# Minibinder variants against a Hyphomicrobiales calcium-binding protein

The target is a calcium-binding protein from Hyphomicrobiales.

Target sequence: MALPSTGPVLTGVKYFGTNGADTITGTAGGDLIDGQLGNDLINGNGGADKLYGGAGNDRLSGGAGNDLLQGGKGVDALYGGAGNDTFAFSKADFDVSLGAKPQDFVWDFEGAGVAGGDFLRFSGFGADSTLTKVTTDSVVNALAKYNPGLDYYTLKDSNDGASYTIAIKTGGVALSDSFDYHFYDTGALLV

Starting binder: MDLKGMRIEVKVTMELDGKKYILKARIEKDENGKVSKIDLYHPKLKDKKIFKKLYKKLKDYLESQ

In silico complex, binder last:
């Protein structure tokens, strides 16, 4: 958008971090932000944002608007904020060596169990993959006691049988495979 | 814009002498947040004098932020 013509107007802005830890704050408009390497702090602020953490343990906050958040490799903390947000996960970014430790944390999933609200998108996973709440692990159950509404889910890839853990805070409402998440057998999610 | 050690790719709209120019820029900042490089591109503009004025206008704006 052009303002009255006293100075340069920048639009279509793409932000790229460095290979070190960065703090990146977007505008009130839709931004594309890629943290690259390092443990990054990314805030989209307002507008419909696309936030990519890259590699490292990143913290992404969408802010206001309908945002796309993809933590990437490493253990990431994702906050959608206000609006209908998409949390995107690629099979290629998951680390099997973590075992049952969470791959990522979604700290504010809104609208679980009903149409609308936030959405989880899993790319590169077989179409018959499952996301199942962990109820039998005493350590996970003890940790959930201290974080009401935080649940741990086993993600099992139907293509190769691999299992991963994701932590998702829904405020105590169960995720619905009809409304809240979907598995895509391709990695075509990223733009 | 406060992007220390970062790279920005943007579409830049500027006015010079009553005429509007739409350009593409690649802007880099060093570790101290100072603009260290500006690559400014226009697909058809060949007038070097005008191009230098547009470059300076963008550079001054970025350094005033």
């Amino acid at each position: 958008m052009a303002l009255p013509s006293t100075g340069p107007v920048l639009t279509g802005v793409k932000y790229f971090g460095t290979n070190g830890a960065d703090t990146i704050t977007g505008t009130a408009g839709g931004d594309l932000i890629d943290g690259q390497l390092g443990n990054d702090l990314i805030n989209g602020n307002g507008g419909a944002d696309k936030l990519y953490g890259g590699a490292g343990n990143d913290r992404l906050s969408g802010g206001a608007g309908n945002d796309l958040l993809q933590g990437g490799k490493g253990v990431d903390a994702l906050y959608g904020g206000a609006g209908n947000d998409t949390f995107a996960f690629s099979k290629a970014d998951f680390d099997v060596s973590l075992g049952a430790k969470p791959q990522d944390f979604v700290w504010d999933f809104e609208g679980a169990g009903v149409a609308g609200g936030d959405f989880l998108r899993f790319s590169g996973f077989g179409a018959d993959s499952t996301l199942t709440k962990v109820t039998t692990d005493s350590v996970v159950n003890a940790l959930a006691k201290y974080n009401p509404g935080l649940d741990y889910y086993t993600l099992k890839d139907s293509n190769d049988g691999a299992s991963y853990t994701i932590a998702i805070k829904t405020g105590g409402v169960a995720l619905s495979d009809s409304f809240d998440y979907h598995f895509y057998d391709t990695g075509a999610l990223l733009v | 814009m406060d992007l220390k050690g970062m790279r920005i790719e943007v579409k830049v709209t500027m006015e010079l002498d009553g005429k509007k120019y739409i350009l593409k820029a690649r802007i880099e900042k060093d570790e101290n947040g100072k603009v260290s490089k500006i690559d400014l591109y226009h697909p058809k503009l060949k007038d070097k004098k005008i191009f230098k004025k547009l470059y300076k206008k963008l550079k001054d704006y970025l350094e005033s932020q």

Structures and outcomes here are computed, not measured, so each verdict on binding is a prediction from a modelled interface.

## M1Q

The binder's N-terminal Met1 becomes glutamine. The starting design, the first reference, has no reliable pose from which to read contacts. The modelled interface improves, and this variant becomes the reference. Gln1 makes no lasting contact with the target, so its contacts do not explain the gain.

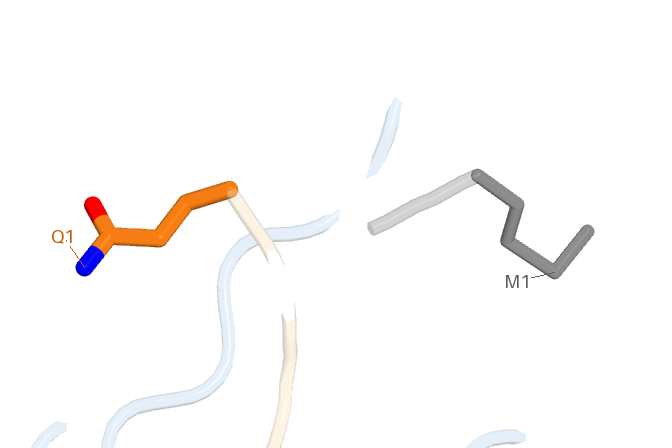
M1Q, with the old binder laid onto the new pose, the old side chain gray and the new one orange; target residues, blue in close-ups, are too distant to appear. Throughout, dashed lines are the polar contacts of just the one model drawn; a bond that most other predictions lack is treated as absent in the text.

## M6S+R7A

Both mutations shorten side chains in the binder's first strand. Met6 rests on target Tyr15, while Arg7 lies against target Phe16 and shares a backbone hydrogen bond with it. The modelled interaction gets much weaker. The variant cannot be placed reliably, plausibly because it loses packing against two aromatic rings, though neither mutation is isolated.

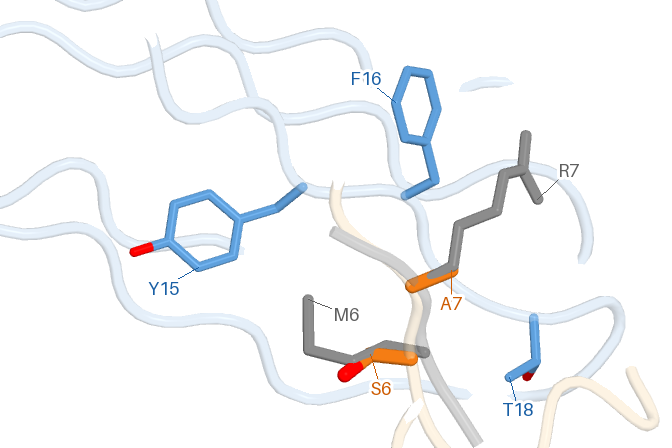
M6S+R7A laid onto the earlier pose, with target Tyr15, Phe16 and Thr18.

## K11D

Binder Lys11, which packs against target Thr11 and pairs with its backbone, becomes aspartate. The variant comes out ahead in the prediction, making M1Q+K11D the reference. Asp11 keeps the hydrogen bond and gives up the packing. A short or negatively charged side chain may suit this strand position better than a long, positive one.

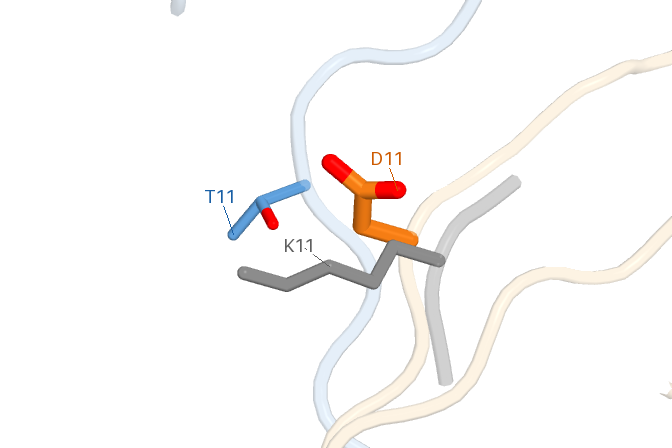
K11D beside target Thr11.

## V10I

Val10, in the binder's first strand, sits against target Leu10 and Val13, and isoleucine lengthens it by one carbon. The mutation is predicted to be harmful. Ile10 touches the same pair, and binder Val12 gains a contact with target Pro8. The extra bulk may fit poorly between the strands, although the contacts alone do not show this.

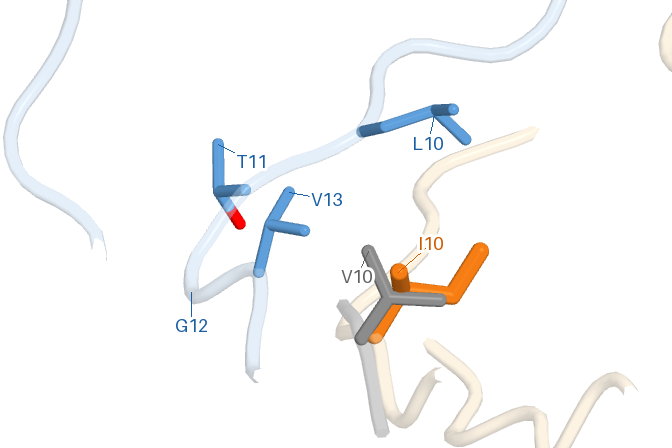
V10I with target Leu10, Thr11, Gly12 and Val13.

## Q1I+V10G

Binder Gln1, which has no stable partner, becomes isoleucine, and Val10 loses the side chain that meets target Leu10 and Val13. The modelled interface deteriorates. Gly10 only grazes target Thr11, Gly12 and Val13, while binder Ile1, Leu3 and Val12 pick up target Tyr15, Ile24 and Pro8, respectively. Lost packing and a more flexible strand may outweigh those additions, but the two mutations cannot be separated.

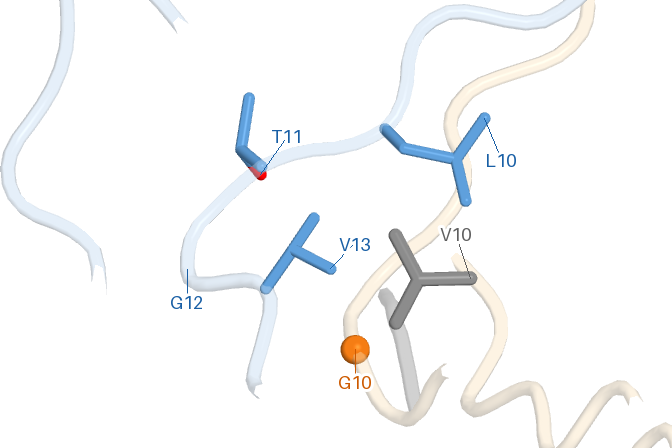
V10G with target Leu10, Thr11, Gly12 and Val13.

## L3F

Phenylalanine replaces Leu3, a binder loop residue with no persistent target contact in the reference. The prediction hardly moves, and the reference stays. Phe3 finds no steady partner either, so its larger hydrophobic surface apparently goes unused.

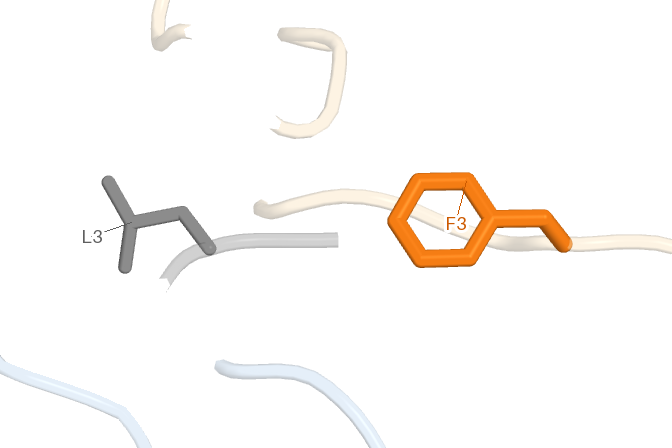
L3F, with the old binder laid onto the new pose and no target residue near enough to draw.

## M14I+L58M

Met14 in the binder's first strand and Leu58 in its helix both lean on target Pro8. Changing them to isoleucine and methionine is predicted to weaken binding. Both new residues still reach that proline, as binder Val12 now does too. The contacts leave the loss unexplained, though side-chain shape may matter here as well as hydrophobicity.

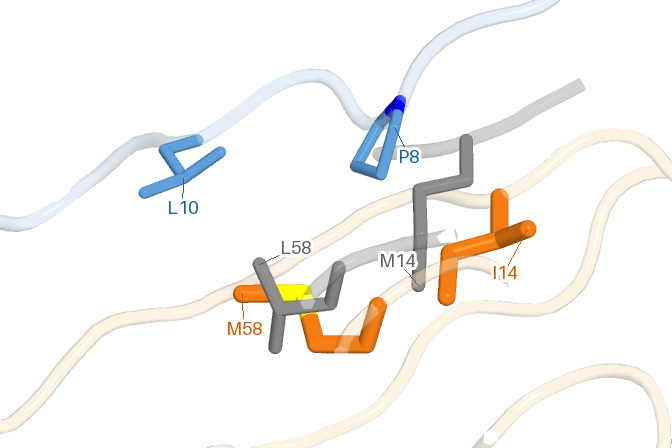
M14I+L58M with target Pro8 and Leu10.

## R7E+V10Y

This variant reverses the charge of binder Arg7, the backbone and packing partner of target Phe16, and puts tyrosine where Val10 meets target Leu10 and Val13. It comes out far behind in the prediction, with no dependable pose. Crowding by the ring would agree with the V10I result, but the charge reversal could also be responsible.

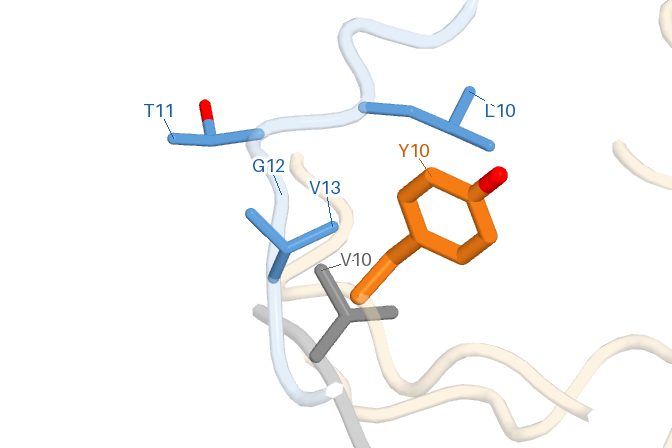
V10Y with target Leu10, Thr11, Gly12 and Val13.

## M6A+Y61N

In the current reference, binder Met6 lies against target Ile24, and helix residue Tyr61 against target Pro8. With alanine and asparagine in their places, the modelled interface deteriorates sharply. Ala6 merely brushes target Phe16, Gly17 and Thr18, while Asn61 still contacts the proline. Both replacements offer less nonpolar surface, so either could account for the loss.

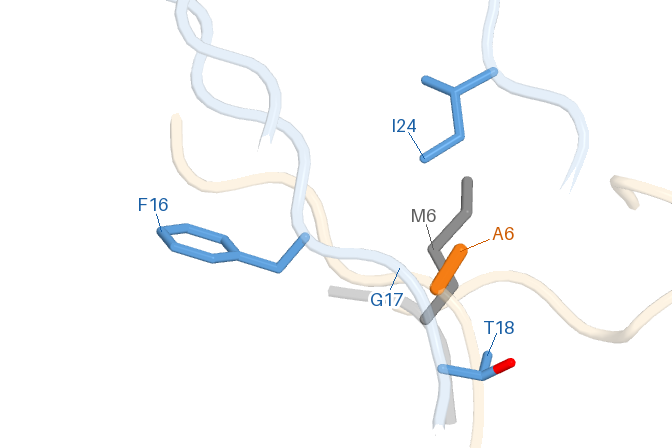
M6A with target Phe16, Gly17, Thr18 and Ile24.

## I8W+L58F

Aromatic residues replace binder Ile8, which touches target Tyr15, and binder Leu58, which touches target Pro8. The pair is predicted to be very harmful. No reliable pose emerges, perhaps because one or both rings are too large to let the binder's strand settle against the target.

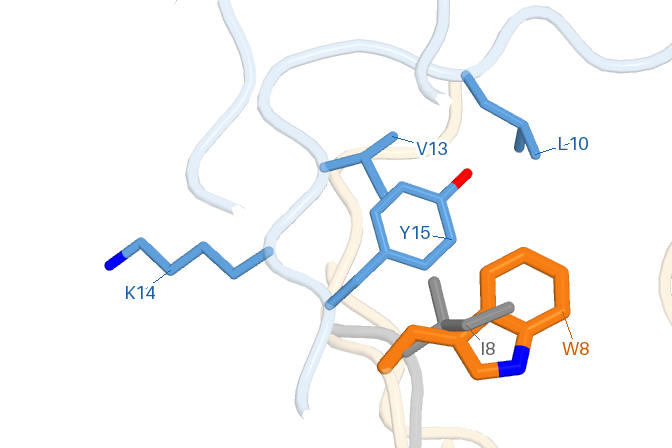
I8W with target Leu10, Val13, Lys14 and Tyr15.

## D11F

Binder Asp11, hydrogen-bonded through its backbone to target Thr11, becomes phenylalanine. The modelled interaction gets far weaker. The hydrogen bond survives, which points to the side chain: a large hydrophobic ring that finds nothing to pack against seems a poor exchange for a small, charged group.

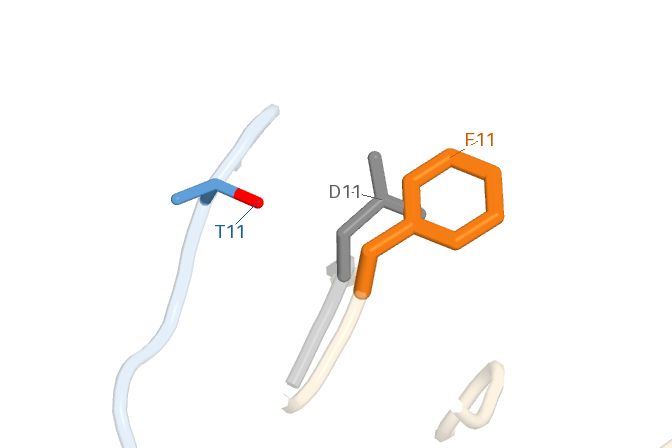
D11F beside target Thr11.

## G5N

Gly5 opens the binder's first strand and only skims target Thr18. An asparagine here comes out behind in the prediction. Its contact with that threonine is just as faint, so the cause may lie within the binder, where glycine allows backbone angles that other residues adopt less easily.

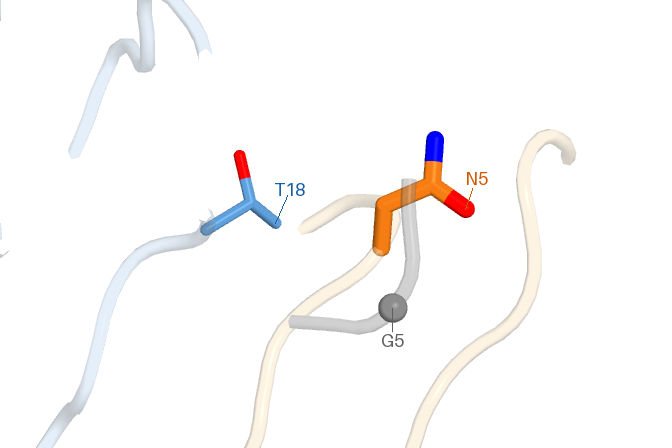
G5N near target Thr18, with the old binder laid onto the new pose.

## D11Y+K57N

Tyrosine replaces binder Asp11, the backbone partner of target Thr11, and asparagine replaces helix residue Lys57, which lightly touches target Ser5, Thr6 and Pro8. Together they are predicted to weaken binding. Tyr11 retains the hydrogen bond, and Asn57 grazes only the proline. The result fits D11F in suggesting that rings suit position 11 poorly, though K57N may contribute.

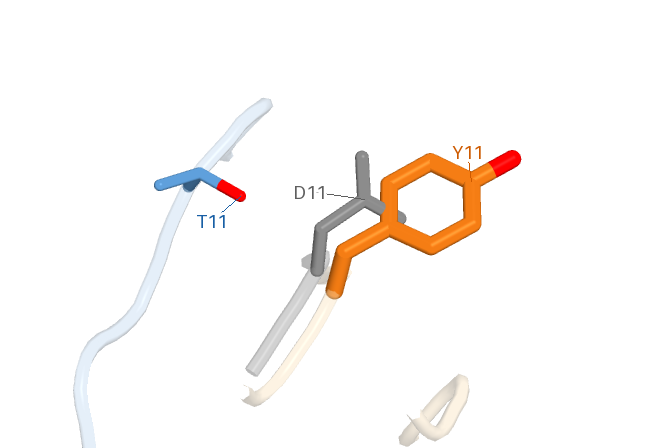
D11Y beside target Thr11.

## K57E

Binder Lys57, at the fringe of target Ser5, Thr6 and Pro8, takes the opposite charge. The mutation is predicted to be harmless but brings no clear gain, and it is not carried forward. Glu57 packs against target Pro8, so neither this closer contact nor the sign of the charge appears to matter much.

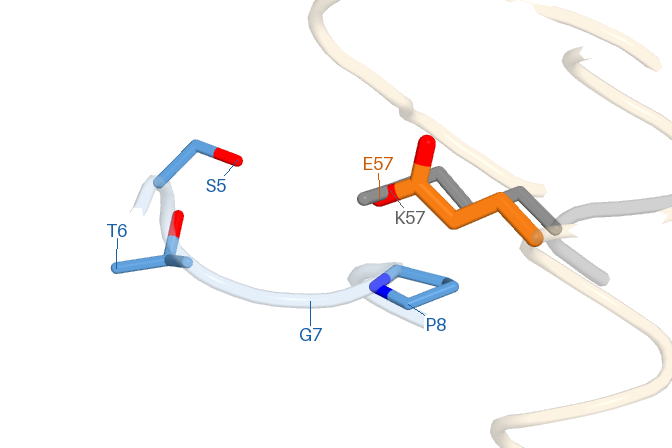
K57E with target Ser5, Thr6, Gly7 and Pro8.

## V10P+K29Y

Binder Val10, set against target Leu10 and Val13, becomes proline, and Lys29, a second-strand residue with no regular target contact, becomes tyrosine. The modelled interface improves greatly, and both mutations join the reference.

Pro10 keeps the valine's partners, and Tyr29 gains none. Elsewhere, binder Gln1 now packs against target Thr25 and hydrogen-bonds to its backbone, and binder Met6 reaches target Gly17. Proline's compact ring may hold the strand in a favorable shape without adding bulk. Tyr29 could instead act through the binder's fold, and no variant separates the two.

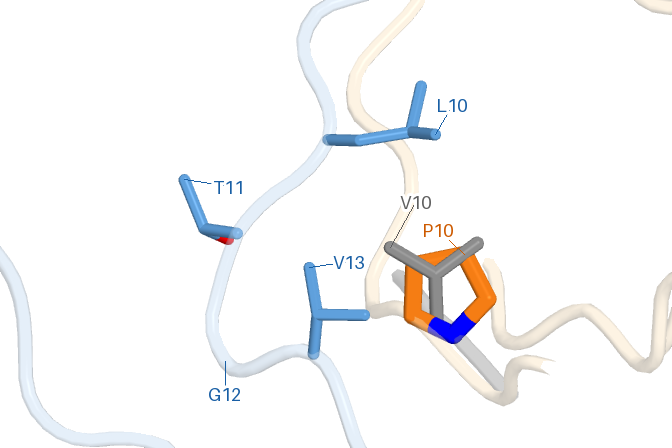
V10P with target Leu10, Thr11, Gly12 and Val13.

## K4R

Lys4, a binder loop residue in marginal contact with target Thr18, becomes arginine. Predicted binding stays about level, and the reference keeps its lysine. Arg4 is equally peripheral, although binder Leu3 gains a contact with target Tyr15. Exchanging one positive side chain for another at the rim probably changes little.

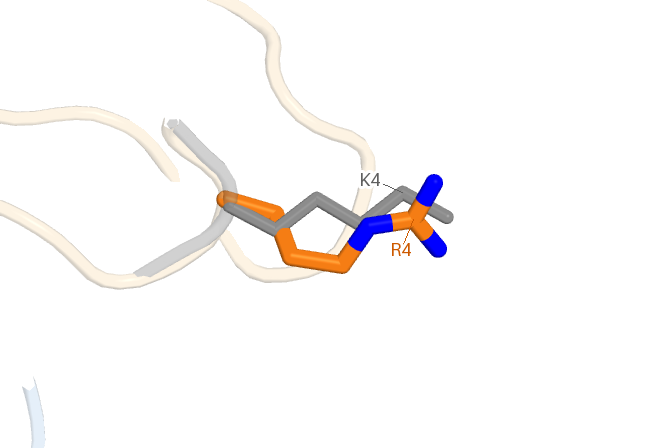
K4R, with no target residue close enough to draw.

## K57M

Methionine replaces binder Lys57, which brushes target Thr6 and Pro8 in this reference. The modelled interaction is essentially unchanged, and the mutation is not kept. Met57 makes only a glancing contact with the proline. As with K57E, the lysine's charge seems dispensable.

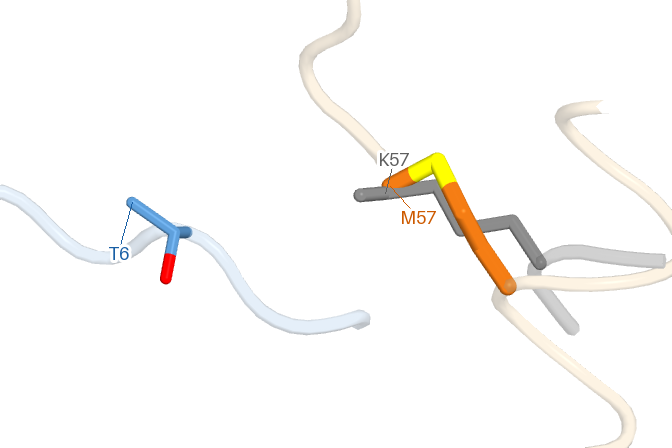
K57M near target Thr6.

## M1Q+V10P+K11D+K29Y

The best design in the series carries these four mutations. It comes out far ahead of the start in the prediction, and its interface is modelled with confidence.

Final binder: QDLKGMRIEPDVTMELDGKKYILKARIEYDENGKVSKIDLYHPKLKDKKIFKKLYKKLKDYLESQ

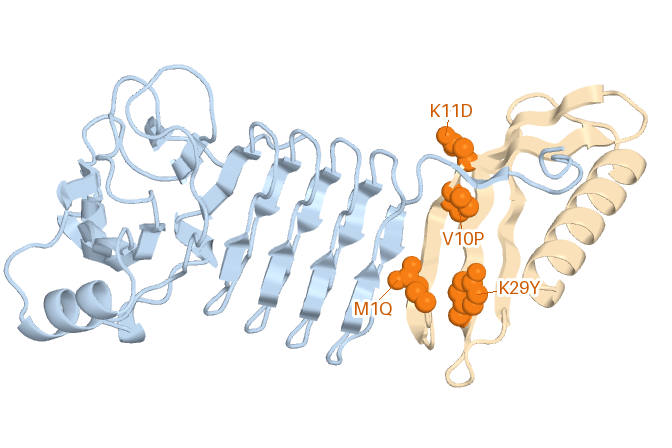
The final complex, with the target pale blue, the binder pale orange and the side chains that differ from the start as orange spheres.

The predictions favor a binder that pairs a strand with the target's backbone. Binder Arg7, Glu9, Asp11 and Thr13 form backbone hydrogen bonds with target Phe16, Lys14, Thr11 and Val9, respectively, and Arg7 and Glu9 also lie against target Phe16. Nonpolar binder side chains alternate with these: Met6 covers target Gly17, Asp22 and Ile24, Ile8 meets target Val13 and Tyr15, Pro10 meets target Leu10 and Val13, and Val12 meets target Leu10. At one end, binder Met14, Leu58 and Tyr61 gather around target Pro8. At the other, the polar Gln1 hydrogen-bonds to target Thr25.

On the binder, the predictions prefer glycine at position 5, a small acidic residue at 11, and a compact nonpolar residue at 10, with proline doing best when accompanied by Tyr29. Positions 3, 4 and 57 tolerate the single mutations tried. The clearest things to avoid are an aromatic ring at 11 and extra bulk at 10. With less certainty, because the mutations come in pairs, the predictions also disfavor glycine at 10, shortening Met6, replacing Arg7, enlarging Ile8, and reshaping the cluster around target Pro8.